# Editing a helical minibinder against a putative pre-16S rRNA nuclease

The target is a putative pre-16S rRNA nuclease from a Vulcanimicrobiota bacterium, possibly just one domain of it: MIMALDVGSRRIGVAIAQRGSQLAIPLATIERGSRRDDLAQIQRYLDSYAVDELVIGDPLTLAGERGVAARAMDSFVEEVRRIFGGAIHRVDERMTTAQATKTLIAADVSRRKRRGIVDRMAAALILETFLATRRFDS

The starting binder had 79 residues: GVEELKKEVRQLEKELYLIIVNINFLIRLAGEFAKAFGPEDEYVKELKKMKNGLIKKYNAKYKKYKKVKKKYEEAKAAQ

Modelled complex:
């Protein structure tokens, strides 16, 4: 299985795809706690779905530069590397509408259910973007 | 050259396909919101506006693709 993570400040969207598929399935939304708790939840998904490859969004600026968010993501990816021995791929989020949809709904606390839906669907979009890029780059 | 045009055609095909992936995402997300919150949901309308913007981007890039593709086919035929 291939898994994607959409790592936000408060939540992590999770999606899966079978190898050879171009379709990703939104799986779950993890409510973030401590880094240790977050990694434990990720580990359970990695093991339960026999994940071989992990895909994580790369929050670059519109100009393609690495900002504070990208450096924080690099630190998180290093921690994931310690619990996951398979391939970890990064996807440039500028190629997706994931951030625009999150911005659309970000301002309203009463809309928690919407944020969960968007996070796991954004993870699916990240994974489908990776699969499409791999197809054209092969 | 012919090889440079071939690479440009392939890049444009990839970009067009990625726009379709994002259009499909917006359609699916609007569907999830309509199911969860009703078809008159305020964000369904905003997601449809975003989708329509991507359709305009697709159409503009498709016009460019047709021009480059024609140039490639002409250069290939002259080989």
């Amino acid at each position: 299985m291939i898994m994607a993570l959409d790592v936000g400040s408060r939540r992590i969207g999770v999606a899966i795809a079978q190898r050879g598929s171009q379709l990703a399935i939104p799986l779950a939304t993890i409510e973030r706690g401590s880094r240790r708790d977050d990694l434990a939840q990720i580990q359970r998904y990695l093991d339960s779905y026999a994940v071989d490859e992990l895909v994580i969004g790369d929050p670059l600026t519109l100009a393609g530069e690495r900002g504070v968010a990208a450096r924080a993501m690099d630190s998180f990816v290093e921690e994931v590397r310690r619990i996951f021995g398979g391939a970890i791929h990064r996807v440039d989020e500028r190629m997706t509408t994931a951030q625009a949809t999150k911005t659309l709904i970000a301002a309203d606390v009463s809309r928690r259910k919407r944020r969960g839906i968007v996070d796991r669907m954004a993870a699916a979009l990240i994974l489908e973007t990776f699969l499409a890029t791999r197809r054209f780059d092969s | 050259g012919v090889e440079e045009l071939k690479k440009e055609v392939r890049q444009l095909e990839k970009e067009l396909y990625l726009i379709i992936v994002n259009i499909n995402f917006l359609i699916r997300l609007a569907g999830e919101f309509a199911k969860a919150f009703g078809p008159e949901d305020e964000y369904v309308k905003e997601l449809k506006k975003m989708k329509n913007g991507l359709i305009k981007k697709y159409n503009a890039k498709y016009k460019k693709y047709k021009k480059v593709k024609k140039k490639y086919e002409e250069a290939k035929a002259a080989q």

The site was a mostly helical surface running from about M95 to D137 of the target. The binder's first helix lay along it, while a loop and the second helix approached L104, I105, R111 and R114. Below, residues numbered 95 or higher are the target's, and lower numbers are the binder's unless marked.

All structures and binding outcomes here were predicted by a model, and none was measured. Each variant was made from the best design so far, called the parent.

## 1. L18R, L29Y, E42R

L18 packed on T129, L29 lay against T101, V118 and M121, and E42 formed a salt bridge with R111. With these edits, the modelled complex seemed more loosely bound, and they were dropped. No reliable pose emerged. Crowding at 29 or repulsion between R42 and R111 could have contributed.

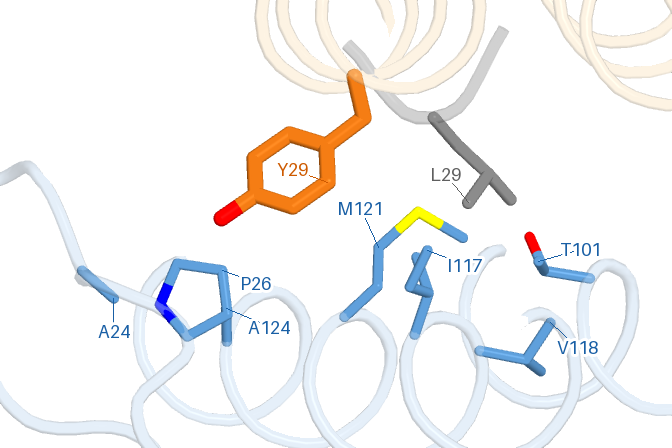
L29Y near target T101, V118 and M121, with the old side chain gray, the new one orange and target residues blue. These views use one predicted model apiece and draw its polar contacts as dashes; the description keeps to bonds found in a majority of the models.

## 2. A60V

A60, in the second helix, had no lasting contact with the target. The predicted effect was neutral, so the parent stayed. Valine made no steady contact either, which probably explains the indifference.

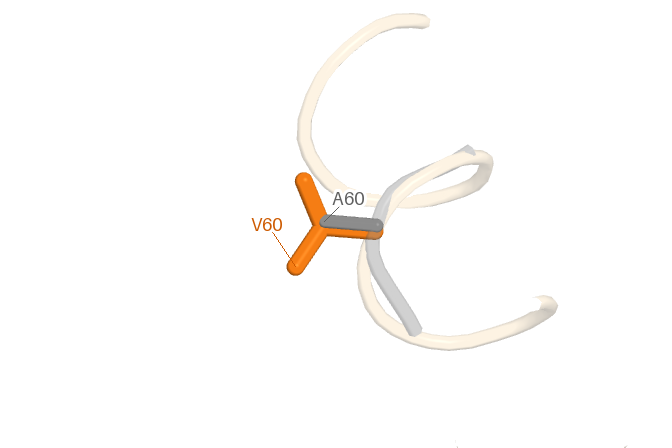
A60V, with no target residue near enough to draw.

## 3. M50E

M50, in the second helix, packed on A100. The variant was predicted to be better able to bind and became the parent. E50 had no steady partner. R28 gained a hydrogen bond to the backbone of target A24, while L29 lost T101 and E32 lost M121. These contacts don't clearly explain the gain.

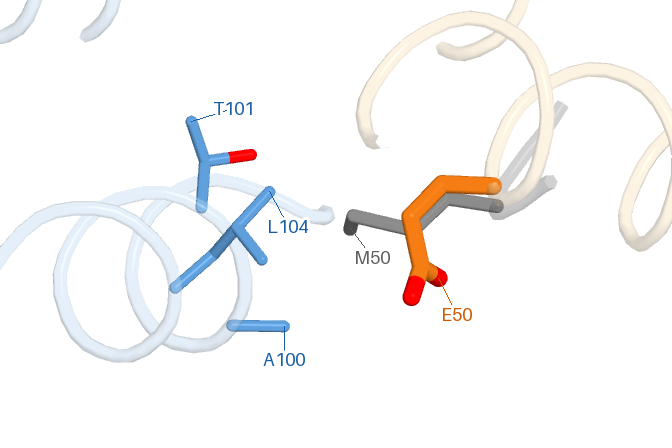
M50E beside target A100, T101 and L104.

## 4. I20K

I20 sat in the first helix without consistently touching the target. Introducing lysine gave no shift in predicted binding, and it was not kept. K20 found no partner, suggesting that this position tolerated charge because it lay outside the interface.

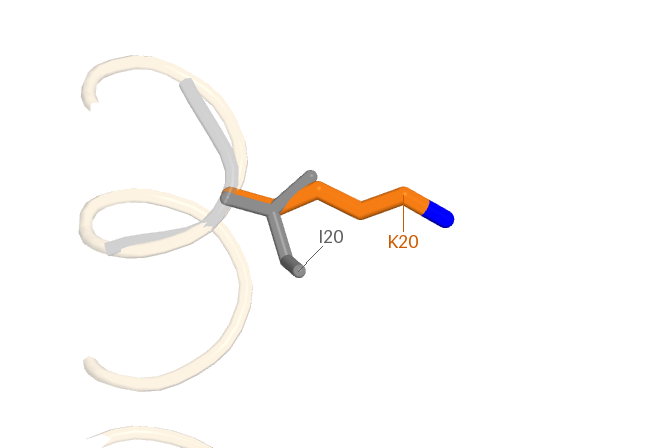
I20K, with no target residue within drawing range.

## 5. V21L, E42P, Y43L, K71A

V21 grazed L125 and E128, and E42 now sat near the like-charged D108. Y43 packed on L104, I105, D108 and R114 and hydrogen-bonded to D108. K71 had no steady contact.

The variant outperformed the parent in the prediction, and all four edits were carried forward. L21 packed on E128, L43 retained L104, I105 and R114, and P42 and A71 had no partners. R28 lost its bond to target A24. Leucine's longer reach at 21 and relief of repulsion at 42 are plausible reasons, but neither was isolated.

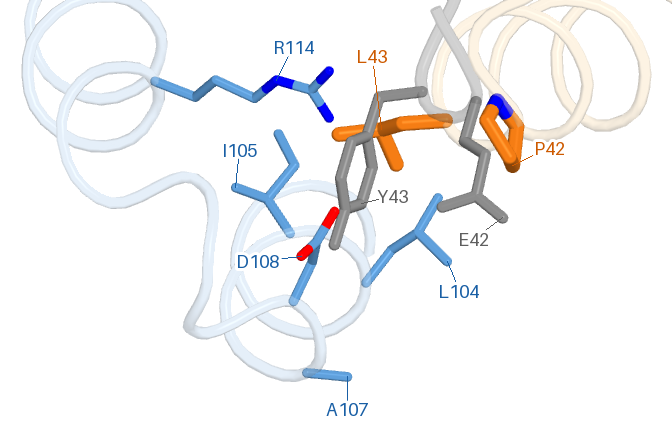
Y43L and E42P near target L104, I105, D108 and R114.

## 6. L18Y, L26Y, F33A, D41P

L18 touched T129, L26 touched T97, and F33 packed on I105 and R114. In the loop, D41 formed salt bridges with R111 and R114.

The binder's predicted hold was weaker, so the parent stood. Y18 reached M95 and A132 and hydrogen-bonded to T133, and Y26 hydrogen-bonded to T101. However, A33 and P41 lost their partners, as did K14 with T133 and N22 with T96. Losing the ring and the acid may have outweighed what the tyrosines added.

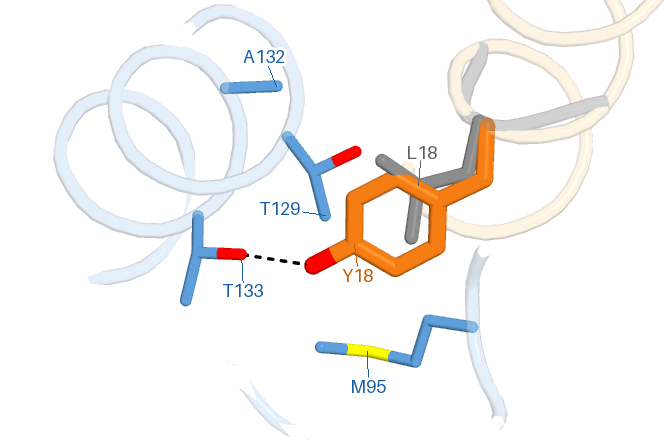
L18Y among target M95, T129, A132 and T133.

## 7. K14R, L18I, N22H

K14 packed on T133 and F136 and paired with D137, while L18 rested on T129. N22 packed on T96 and T97 and hydrogen-bonded to the T97 backbone.

The modelled complex seemed far more loosely bound, and the edits were discarded. R14 kept the salt bridge but lost T133, I18 only brushed M95, and H22 lost the hydrogen bond. Despite added contacts at F37 and L43, this stretch appeared to need more exact shapes than these similar residues offered.

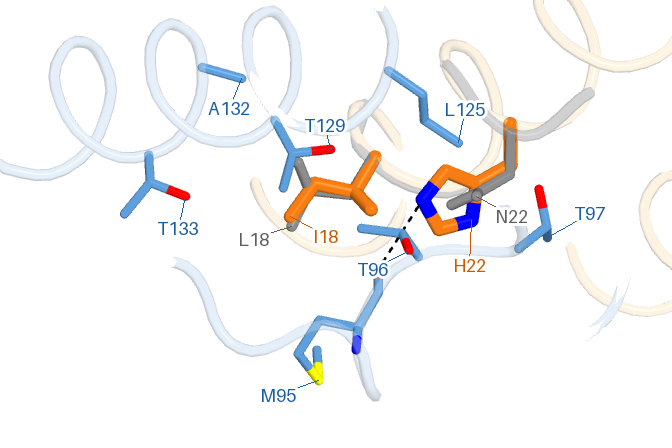
N22H and L18I near target M95, T96, T97 and T129.

## 8. K14T, L29S, E32P

K14 contacted T133, F136 and D137, L29 packed on V118 and M121, and E32 lay on I117. The predicted effect was strongly unfavorable, leaving the parent in place. There was no dependable pose to inspect. Threonine cannot form a salt bridge, serine offers little nonpolar surface and proline disrupts helices, so any could have hurt.

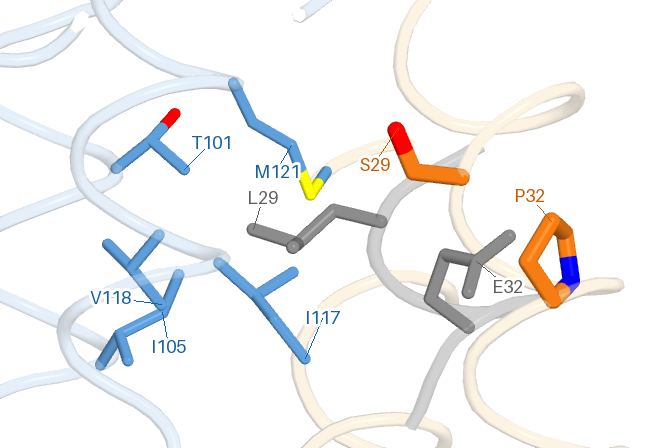
L29S and E32P near target I117, V118 and M121.

## 9. L26K, L29A, L43F

L26 packed on T97, L29 on V118 and M121, and L43 on L104, I105 and R114. The variant was predicted to be much less able to bind and was set aside. The model could not place it with confidence. Changing the charge or size of three interface leucines together probably spoiled the fit.

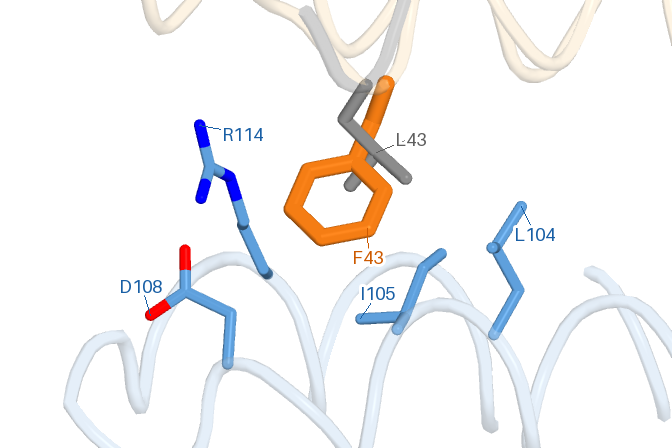
L43F beside target L104, I105, D108 and R114.

## 10. F25I, L43V, E46I, L47E

F25 nestled among T97, A98, T101, M121 and L125. L43 packed on L104, I105 and R114, E46 touched L104, and L47 skimmed T101 and L104.

These edits brought a steep decline in predicted binding, and none was kept. No trustworthy pose resulted. Shorter, branched residues at 25 and 43 may have left gaps, and E47 would have put charge near nonpolar L104.

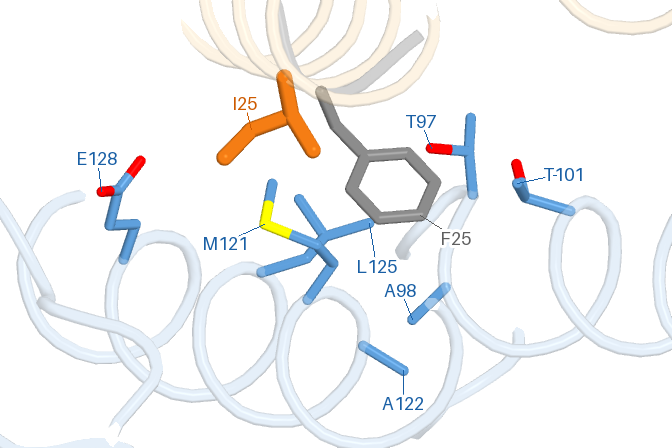
F25I among target T97, A98, T101, M121 and L125.

## 11. L21V, F33L, V44I, K57Q

L21 packed on E128 and F33 on I105 and R114, while V44 and K57 had no regular partners. The variant performed worse in the model, so the parent remained. V21 and L33 made only glancing contacts, E32 lost I117, and I44 and Q57 stayed uninvolved. Reduced reach at 21, 33 or both was the likely cause.

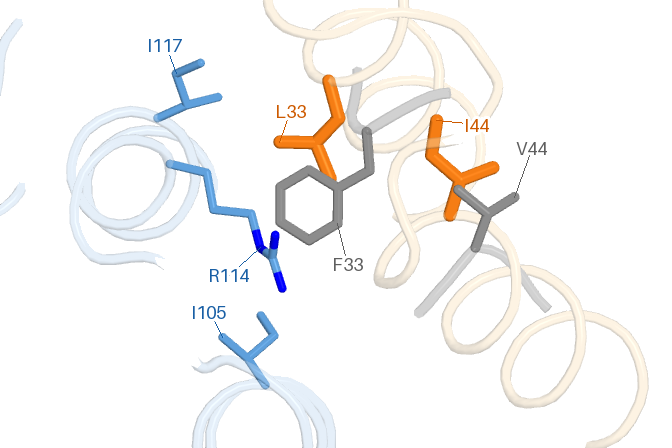
F33L and V44I near target I105, R114 and I117.

## 12. E32D, I55V, K63E

E32 packed on I117, whereas I55 and K63 made no steady contact. The predicted hold was stronger, and this became the parent. D32 kept I117 and added a salt bridge with R114, while F33, F37 and L43 gained packing on R111. V55 and E63 remained off the interface. Better engagement of the arginines may have helped, though no edit was tested alone.

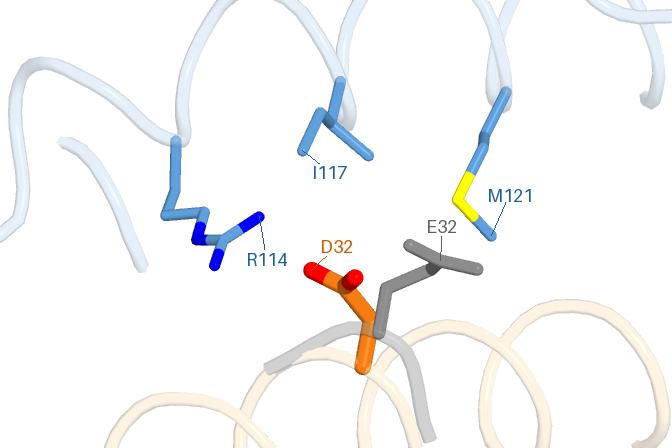
E32D beside target R114, I117 and M121.

## 13. E13R, L29G, D41S, E50I

E13 packed on F136, L29 sat on V118 and M121, D41 paired with R111, and E50 had no partner. The modelled complex seemed much more loosely bound, and the edits were dropped. Its pose was too uncertain to read. Glycine removes the packing side chain and destabilizes helices, and serine lacks aspartate's charge, so both were suspects.

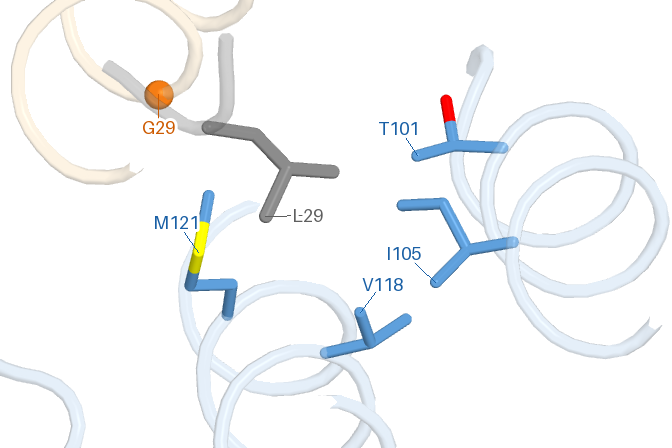
L29G near target T101, I105, V118 and M121.

## 14. L29F, F33M, A36G

L29 packed on V118 and M121, F33 contacted I105, R111, R114 and V118, and A36 brushed R114. The computed effect was very unfavorable, and the parent was retained.

The binder shifted. F29 kept only M121, and M33 and G36 had no steady contacts. F25 and R28 gained E128, but R10, K14 and L18 lost contacts farther along the helix. Moving the ring from 33 to 29 may have unseated it.

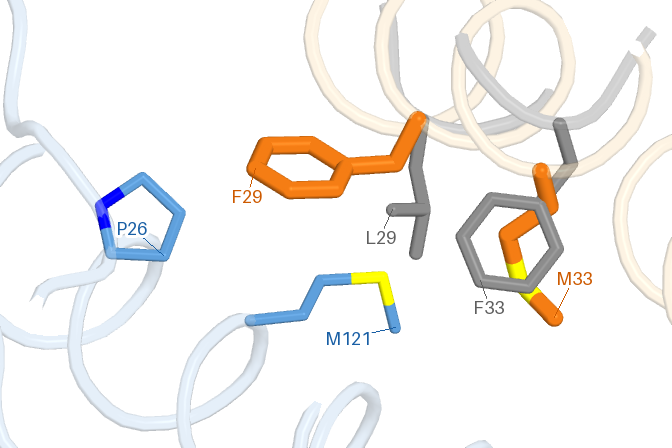
L29F and F33M near target P26 and M121, with the old binder laid onto the new pose.

## 15. D32E, V44I, K64Y

D32 paired with R114 and packed on I117, while V44 and K64 lacked steady contacts. The variant was predicted to be better able to bind and became the parent.

The restored E32 traded the salt bridge for packing on M121, and I44 and Y64 had no partners. R28 paired with E128, F33 gained I117 and F37 gained K113, though F33 and L43 lost R111. Since both directions of the swap at 32 accompanied gains, the companion edits may have mattered, perhaps indirectly.

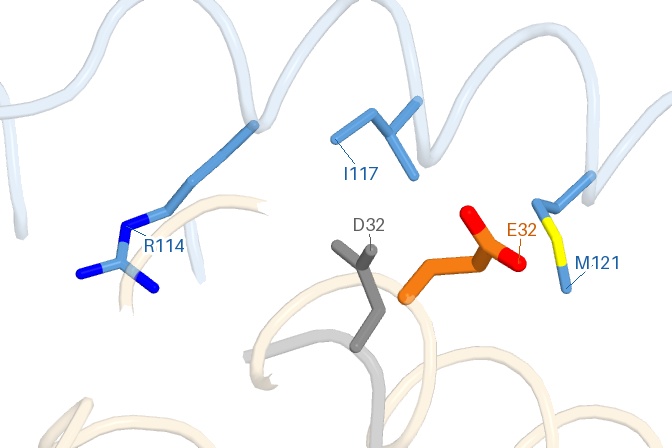
D32E beside target R114, I117 and M121.

## 16. R28M

R28 formed a salt bridge with E128. Introducing methionine caused a sharp decline in predicted binding, and it was not kept. M28 only grazed M121, while F37 lost I117 and D41 lost its pairing with R111. The long positive side chain probably helped position the whole helix.

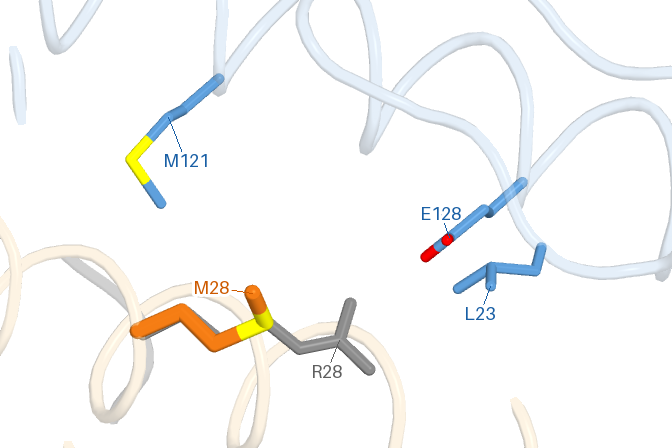
R28M near target L23, M121 and E128.

## 17. L43Q

L43 packed on I105 and R114. The variant performed far worse in the prediction, so leucine stayed. Q43 touched only R114, and both F37 and D41 lost R111. A polar amide likely suited I105 poorly, which may have loosened the neighboring loop.

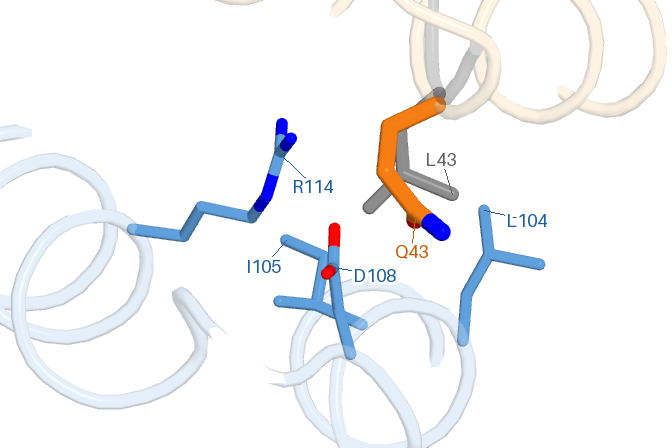
L43Q near target L104, I105, D108 and R114.

## The final design and what this target wants

The best design was variant 15: GVEELKKEVRQLEKELYLIILNINFLIRLAGEFAKAFGPEDPLIKELKKEKNGLVKKYNAKYEYYKKVKKAYEEAKAAQ

It carried V21L, E42P, Y43L, V44I, M50E, I55V, K63E, K64Y and K71A. Its modelled interface was confident, and its predicted binding was far better than the start's.

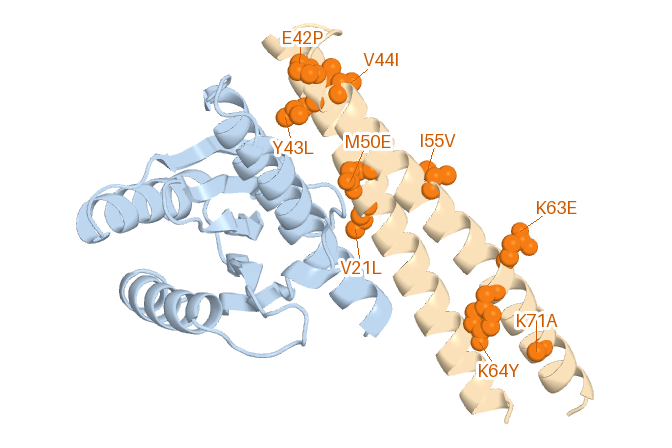
The final complex, with the target pale blue, the binder pale orange and side chains that differ from the start as orange spheres.

The predictions favor a nonpolar center on the binder: F25 against T97, A98, T101, M121 and L125, L29 against V118 and M121, F33 against I105 and R114, and L43 against I105. Around it, they favor R28 facing E128, K14 facing D137, and D41 facing R111 and R114. N22 supplied backbone hydrogen bonds near T97, Y17 and L18 covered F136 and T129, and L21 reached E128. Either acid worked at 32.

The clearest things to avoid, each shown by a single edit, are losing the arginine at 28 and putting a polar residue such as glutamine at 43. Every replacement of L29 or F33 also accompanied poorer predicted binding, though always alongside other edits, so the predictions favor keeping their size and shape.